Shaping a nanobody against a Tox-PL-2 domain

A glycine, the one residue with no side chain, sits where a helix of our target gives way to a loop, leaving the backbone open to a binder. The target is a Tox-PL-2 domain-containing protein from Cyanophyceae, and the binder is a nanobody. Every structure and outcome here is predicted rather than measured, so real binding may differ.

Target sequence: MADQKSNEEIYKQVTKIVSGFGIFQCAECAEAVKIWLRQNRINYTHLKLTIIGRGNFILSERWDGSKNSITQNGTHYGVEVCGKVFDNLSATGLSRKDWINDFTCPSGRFNIEEIEKLEFI

Starting nanobody, numbered sequentially rather than by an antibody scheme: EVQLVESGGGLVQPGGSLTLSCAASGFTVSTAHMAWYRQAPGKKRELVAAIFDDGLIIYMDSVKGRFTISRDNAKNSVYLQMNSLRAEDTAVYYCARGAVSPRSPMSWGQGTLVTVSS

Predicted starting complex, target first:
């Protein structure tokens, strides 16, 4: 296994990439992170969080204390890499459990989908 | 006021080349994350290439080796050199400035049409 990057090197670079994306840009953020990961042959899982029920807003505790919606369509994306999920809302990654638990919506329930999983051999 | 004005789109045959330009005003391109996106009819807008404020460059897989993003700080402009164009590259191409903070979202240009056909 030649030339593999450490987890900390990966996290540092992903953090740099996500810093270029702001509110309502989770899809663009995820795509940029995935491009860099593919080009460096690093495994990832692209996660899609979708509200269950009526409404089109998601609140995030880490963003602003769950005050304003971080989406306009009830969907949010993150990229899981080396055990941490990264998105446009913060500089550091979270475990998948902590990432999911950061959010709330009108029903309090989400559908979580792995919309792309990339594994290099 | 941030403004991004794309130009250089047009009709080109497969295998041809085009250079897209993005003239920026209201901010300095060298201190920003800059990107080109494209949107084909019936498709979602997708990232084509980005150049970050520290010089990191990324390309989508299908354009790597064919497209080159660059910036000219003296002209406050960003470019996309597109070589070996294919029909699948047909789209409206947008210049974008990346977010300046988590609460200050991307700015977009109006788009320039690139058509690749025989």
């Amino acid at each position: 296994m030649a030339d593999q990057k450490s987890n900390e090197e990966i996290y540092k670079q992903v953090t740099k990439i996500v810093s270029g994306f702001g509110i309502f840009q989770c899809a663009e953020c995820a795509e940029a992170v995935k491009i860099w990961l593919r080009q460096n042959r690093i495994n990832y899982t692209h996660l899609k969080l979708t509200i269950i029920g009526r409404g089109n807003f998601i609140l995030s505790e880490r963003w602003d204390g769950s005050k304003n919606s971080i989406t306009q369509n009830g969907t949010h994306y993150g990229v899981e890499v080396c055990g941490k999920v990264f998105d446009n809302l913060s500089a550091t990654g979270l475990s998948r459990k902590d990432w999911i638990n950061d959010f709330t919506c009108p029903s309090g329930r989400f559908n979580i989908e792995e919309i792309e999983k990339l594994e290099f051999i | 006021e941030v403004q991004l004005v794309e130009s250089g789109g047009g009709l080109v045959q497969p295998g041809g080349s085009l250079t897209l330009s993005c003239a920026a005003s209201g901010f300095t391109v060298s201190t920003a994350h800059m990107a080109w996106y494209r949107q084909a009819p019936g498709k979602k807008r997708e990232l084509v290439a980005a150049i970050f404020d520290d010089g990191l460059i990324i390309y989508m897989d299908s354009v790597k080796g064919r497209f080159t993003i660059s910036r000219d700080n003296a002209k406050n402009s960003v470019y996309l050199q597109m070589n070996s164009l294919r029909a699948e590259d047909t789209a409206v191409y947008y210049c974008a400035r990346g977010a300046v903070s988590p609460r200050s979202p991307m700015s977009w240009g109006q788009g320039t049409l690139v058509t690749v056909s025989s």

That glycine is the target's G20. Binder H33 in CDR1 rests against it, and A99 in CDR3 hydrogen-bonds to it, backbone to backbone. CDR2 covers the target's helical residues K16, I17, A32, I35 and W36, while CDR3 reaches its loop residues F21, I23, Q25 and W63. Each round edits the best nanobody so far, the working design.

Is the S101T/S104T/P105Q variant predicted to be a tighter or a looser binder than the start? Looser. In CDR3, S101 only grazes target G22, P105 grazes target I23 and Q25, and S104 has no steady partner. The variant has no reliable placement on the target, which such faint contacts do not explain.

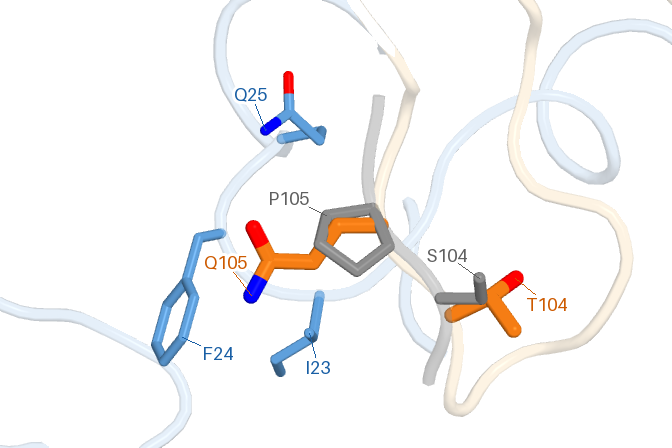
P105Q and S104T near target I23, F24 and Q25, with old side chains gray, new ones orange and target residues blue. Each close-up shows one of several predicted models, with close polar atoms joined by dashes; the text counts only contacts that most of the models share.

Does F52Y/S104T leave predicted binding unchanged? No, it goes down. Binder F52 in CDR2 lies against target I17, and tyrosine brings a polar hydroxyl to that greasy contact. The new arrangement is uncertain, and neither edit can be blamed alone.

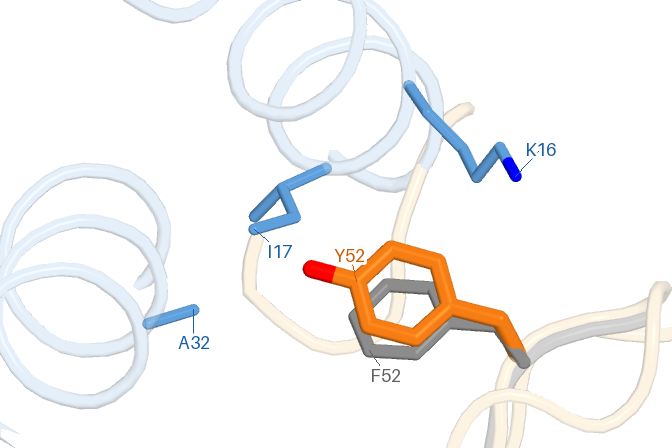
F52Y overlaid on the earlier pose, with target K16, I17 and A32.

Would you keep I58L/S104T or drop it? Keep it; predicted binding improves, and this becomes the working design. In CDR2, I58 touches target A32, I35 and W36, whereas leucine trades A32 for I17. T104 finds no steady partner, and binder P102 loses its backbone hydrogen bond to target I23. Leucine may fit the hydrophobic patch better, though the two edits are not separated.

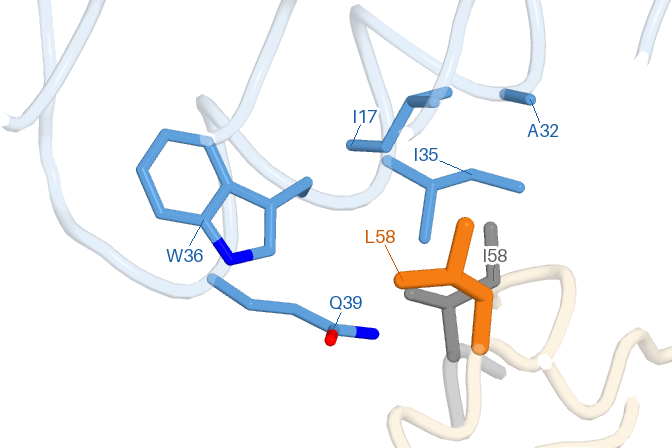
I58L among target I17, A32, I35, W36 and Q39.

True or false: F52Y/L58V is expected to outperform the working design? False; it is predicted to fall far short. Both binder positions touch target I17 beforehand, and no dependable complex emerges afterward. Valine may be too short to span target I17, I35 and W36, but the tyrosine could also be responsible.

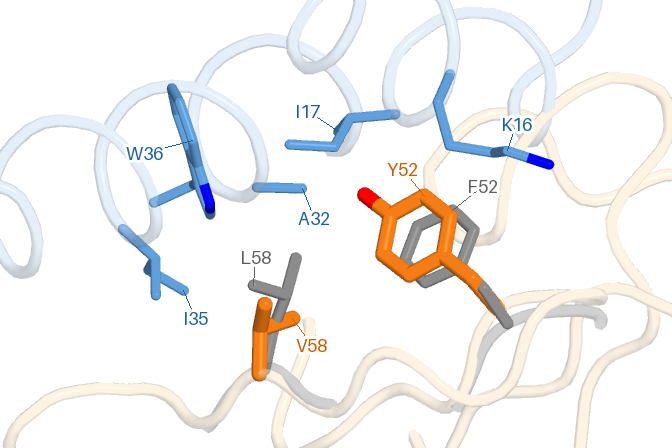
L58V and F52Y overlaid on the earlier pose, with target K16, I17, A32, I35 and W36.

Would Y59M/R103M be a stronger or a weaker candidate? Much weaker, the prediction suggests. Binder Y59 in CDR2 just brushes target I35 and Q39, as R103 in CDR3 does target W63 and D64. The methionines remove a ring and a charge, but their placement is unresolved, and those light contacts hardly account for the loss.

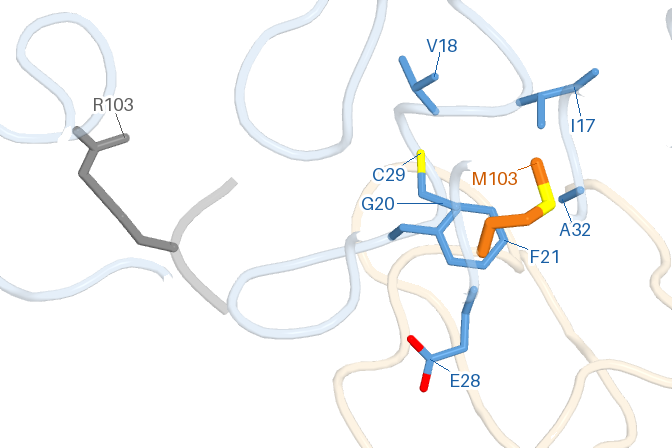
R103M overlaid on the earlier pose, with target residues including I17, G20, F21 and E28.

What does D53R/D54Y/Y59R do to modelled binding strength? It decreases. In CDR2, D53 forms a salt bridge with target K16, D54 leans on the same lysine, and Y59 skims target I35 and Q39. The new contacts are uncertain, but removing two acids and adding two arginines plausibly suits a positive lysine poorly.

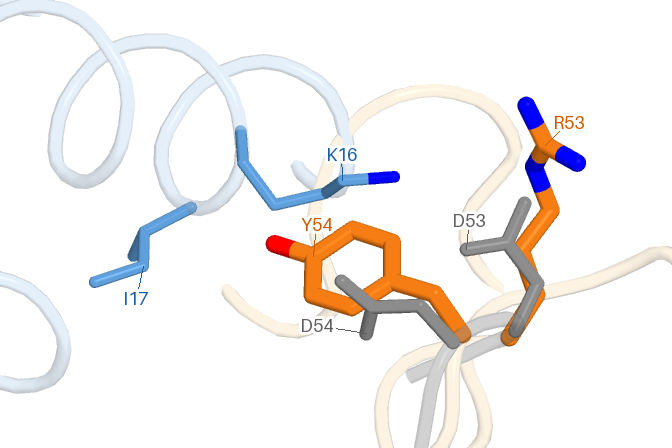
D54Y and D53R overlaid on the earlier pose, beside target K16 and I17.

Is F52Y alone predicted to bind more tightly or more loosely than the working design? Far more loosely. Phenylalanine sits against target I17, while the tyrosine variant cannot be placed with confidence. Perhaps this version of the interface cannot accommodate the hydroxyl.

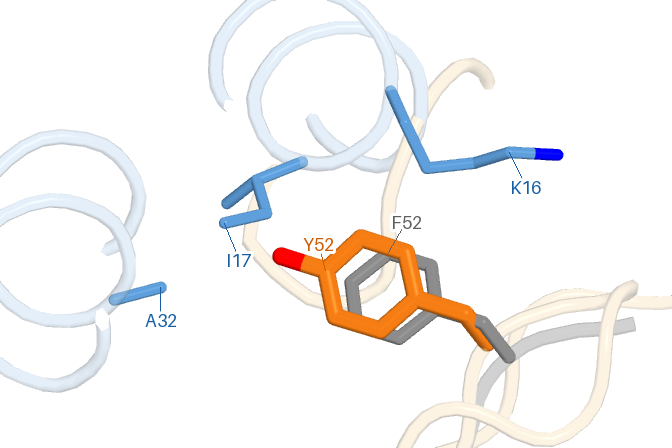
F52Y superimposed on the earlier pose, near target K16, I17 and A32.

Does G98A leave computed binding where it is? No, it drops sharply. Binder G98 in CDR3 lightly touches target G20, and the alanine variant has no convincing fit. Even a methyl group may crowd this close approach, or the loop may need glycine's backbone freedom.

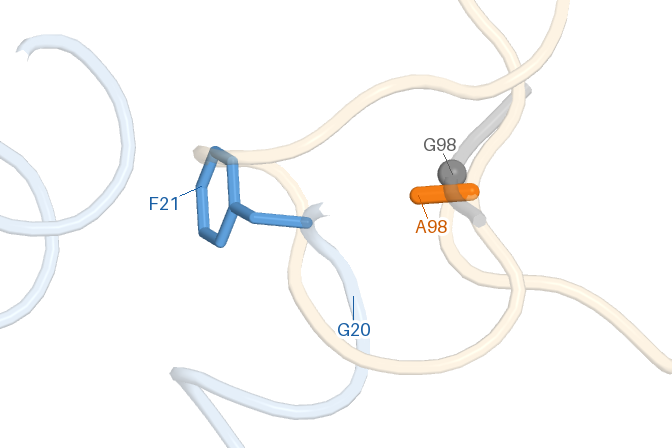
G98A overlaid on the earlier pose, with target G20 and F21.

Would you keep F52L/A99W or drop it? Drop it; predicted binding suffers badly. Binder F52 covers target I17, while A99 nestles against target F21 and bonds to the G20 backbone. Where the replacements sit is unclear. Tryptophan may be too bulky, although losing the ring at 52 could matter too.

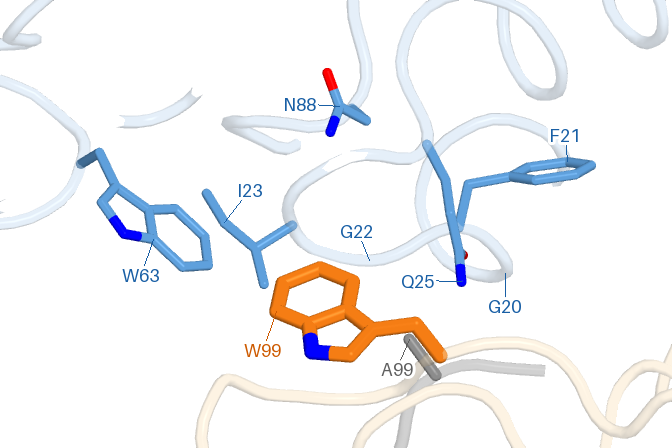
A99W with target G20, F21, G22, I23, Q25, W63 and N88.

True or false: H33V would beat the working design in predicted binding? False, it trails by a wide margin. The CDR1 histidine rests on target G20, and the valine variant finds no trustworthy orientation. This design may depend on that ring to stay seated.

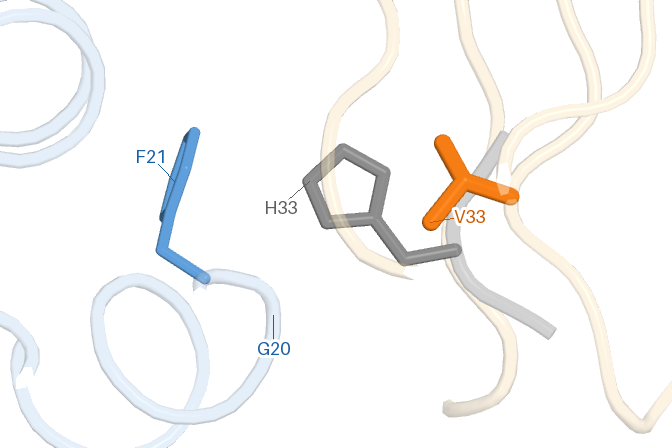
H33V beside target G20 and F21.

Would G98D make a stronger or a weaker candidate? Far weaker, as modelled. The glycine's light touch on target G20 gives way to an uncertain complex. Since alanine also fails here, the trouble is probably having a side chain at all, more than its charge.

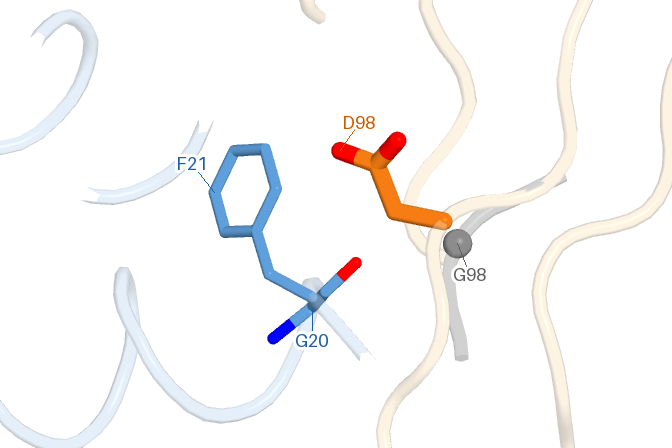
G98D overlaid on the earlier pose, with target G20 and F21.

How does F52W/Y59V affect expected binding strength? It falls steeply. The binder ring against target I17 grows, while the residue brushing target I35 and Q39 shrinks. Crowding at 52 is possible, but without a credible structure the cause stays open.

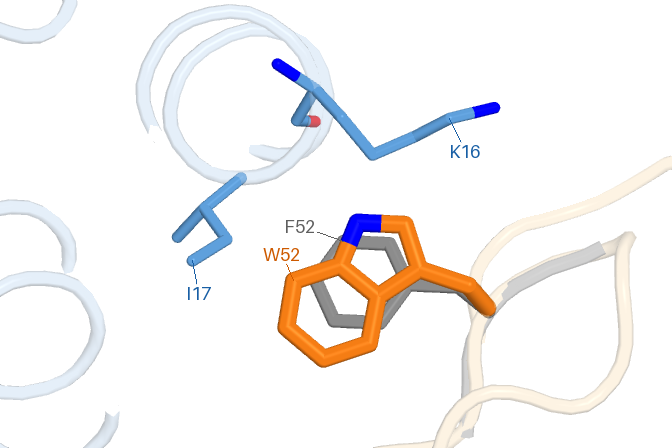
F52W overlaid on the earlier pose, beside target K16 and I17.

Is F52Y/S101T/P105Q a tighter or a looser binder in the prediction? Tighter, and all three edits join the working design. Binder Y52 keeps the contact with target I17, hydrogen-bonds to its backbone and also reaches K16. Where S101 and P105 have no steady partners, T101 grazes target G22 and Q105 grazes target I23, F24 and Q25. Binder P102 and T104 gain backbone hydrogen bonds with target I23, and framework K64 gains a hydrogen bond to target Q39, though P102 slips off target W63.

Notice that each of these edits has already appeared in a losing variant. The altered CDR3 may seat the nanobody so that the tyrosine hydroxyl finds a partner, but the credit belongs to the combination.

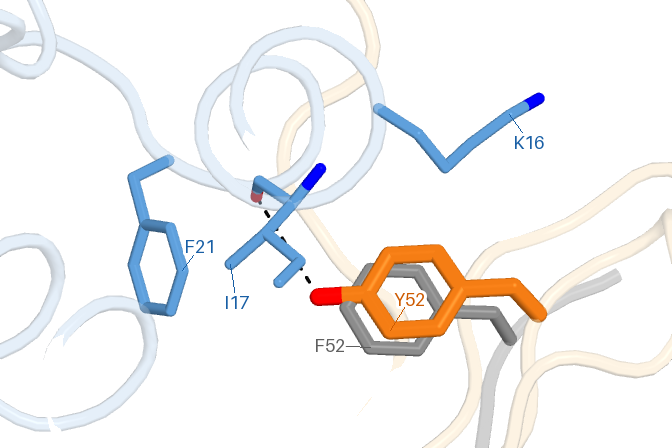
F52Y with target K16, I17 and F21.

Does Y59L leave predicted binding unchanged? No, it goes down, so tyrosine stays. Leucine preserves the backbone hydrogen bond to target Q39, but binder D61 and K64 lose their bonds to that glutamine as binder I57 gains one. Binder L56 also moves from target I17 to W36. The tyrosine may therefore help position its neighbors.

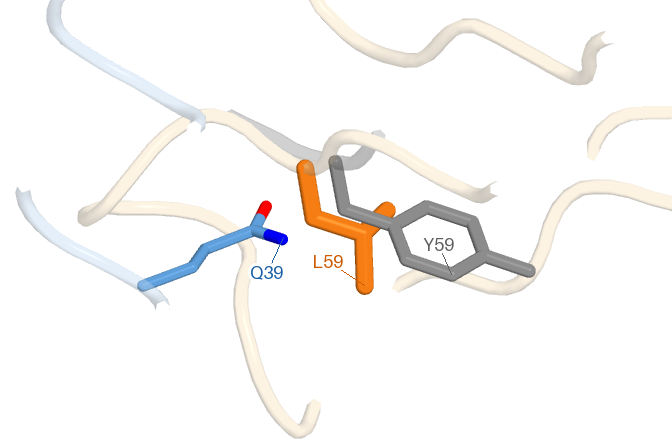
Y59L beside target Q39.

Would you keep H33V or drop it on the present working design? Keep it; predicted binding improves, and the edit is carried forward. Valine only skims target G20, where histidine lies snugly, and binder P102 regains target W63. The same edit was very costly earlier. Possibly the added bonds from CDR2 and CDR3 now hold the nanobody in place, letting a smaller residue ease the fit.

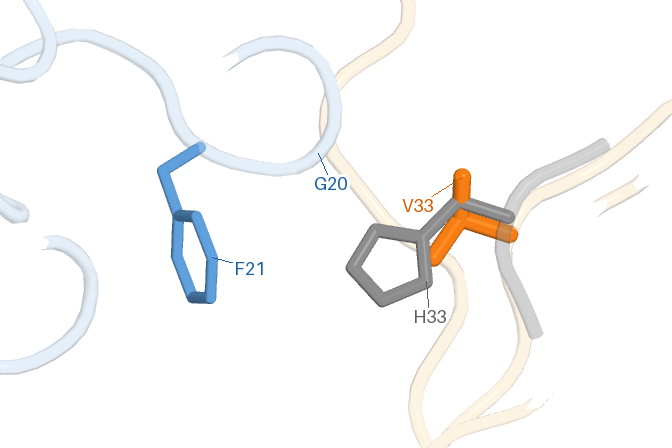
H33V near target G20 and F21.

True or false: Y52H/T101L/M106F is expected to outperform the working design? False; it is predicted to do far worse. The edits replace Y52, which engages target K16 and I17, T101 beside target G22, and the CDR3 methionine lying on target F21 and Q25. No clear binding geometry results. Histidine may not reach the I17 backbone, and phenylalanine is less pliable than methionine, but these effects cannot be separated.

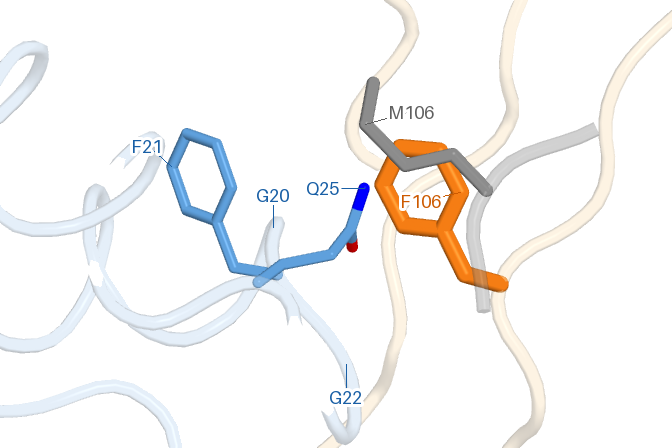
M106F with target G20, F21, G22 and Q25.

The best design overall carries H33V/F52Y/I58L/S101T/S104T/P105Q. Its interface is modelled with confidence, and it is predicted to bind far better than the start.

Final sequence: EVQLVESGGGLVQPGGSLTLSCAASGFTVSTAVMAWYRQAPGKKRELVAAIYDDGLILYMDSVKGRFTISRDNAKNSVYLQMNSLRAEDTAVYYCARGAVTPRTQMSWGQGTLVTVSS

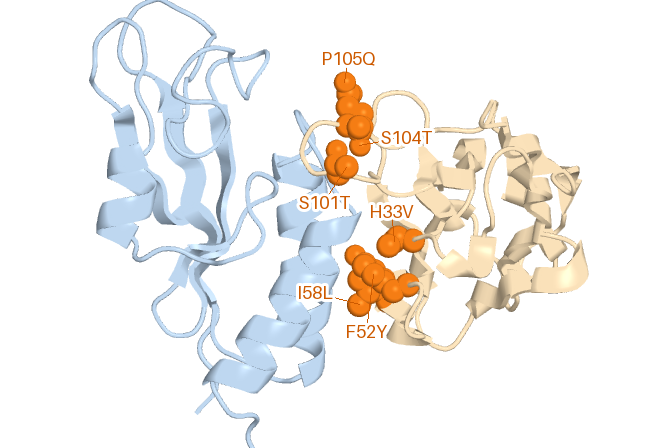
The final complex, with the target pale blue, the binder pale orange and side chains that differ from the start as orange spheres.

So what does this target want? Along its helices, the predictions favor binder leucines at 56 and 58 against target I17, with L58 also reaching W36, and a tyrosine at 52 bonding to the I17 backbone when T101 and Q105 accompany it. Around that patch they favor polar partners: binder D53 for target K16, D61 for target R38, and D61, K64 and the Y59 backbone for target Q39.

Along its loops, they favor a close-fitting CDR3, with small G98 and A99 by target G20, backbone bonds from P102 and T104 to target I23, R103 on target W63, and flexible M106 on target F21 and Q25. They argue against a side chain at 98 and against replacing Y59. Less certainly, since these edits come in groups, they disfavor bulk at 99, a shorter residue at 58 and losing the acids near target K16. Valine at 33, like tyrosine at 52, is favored only in the right company, so an edit rejected once can deserve another look after the interface changes.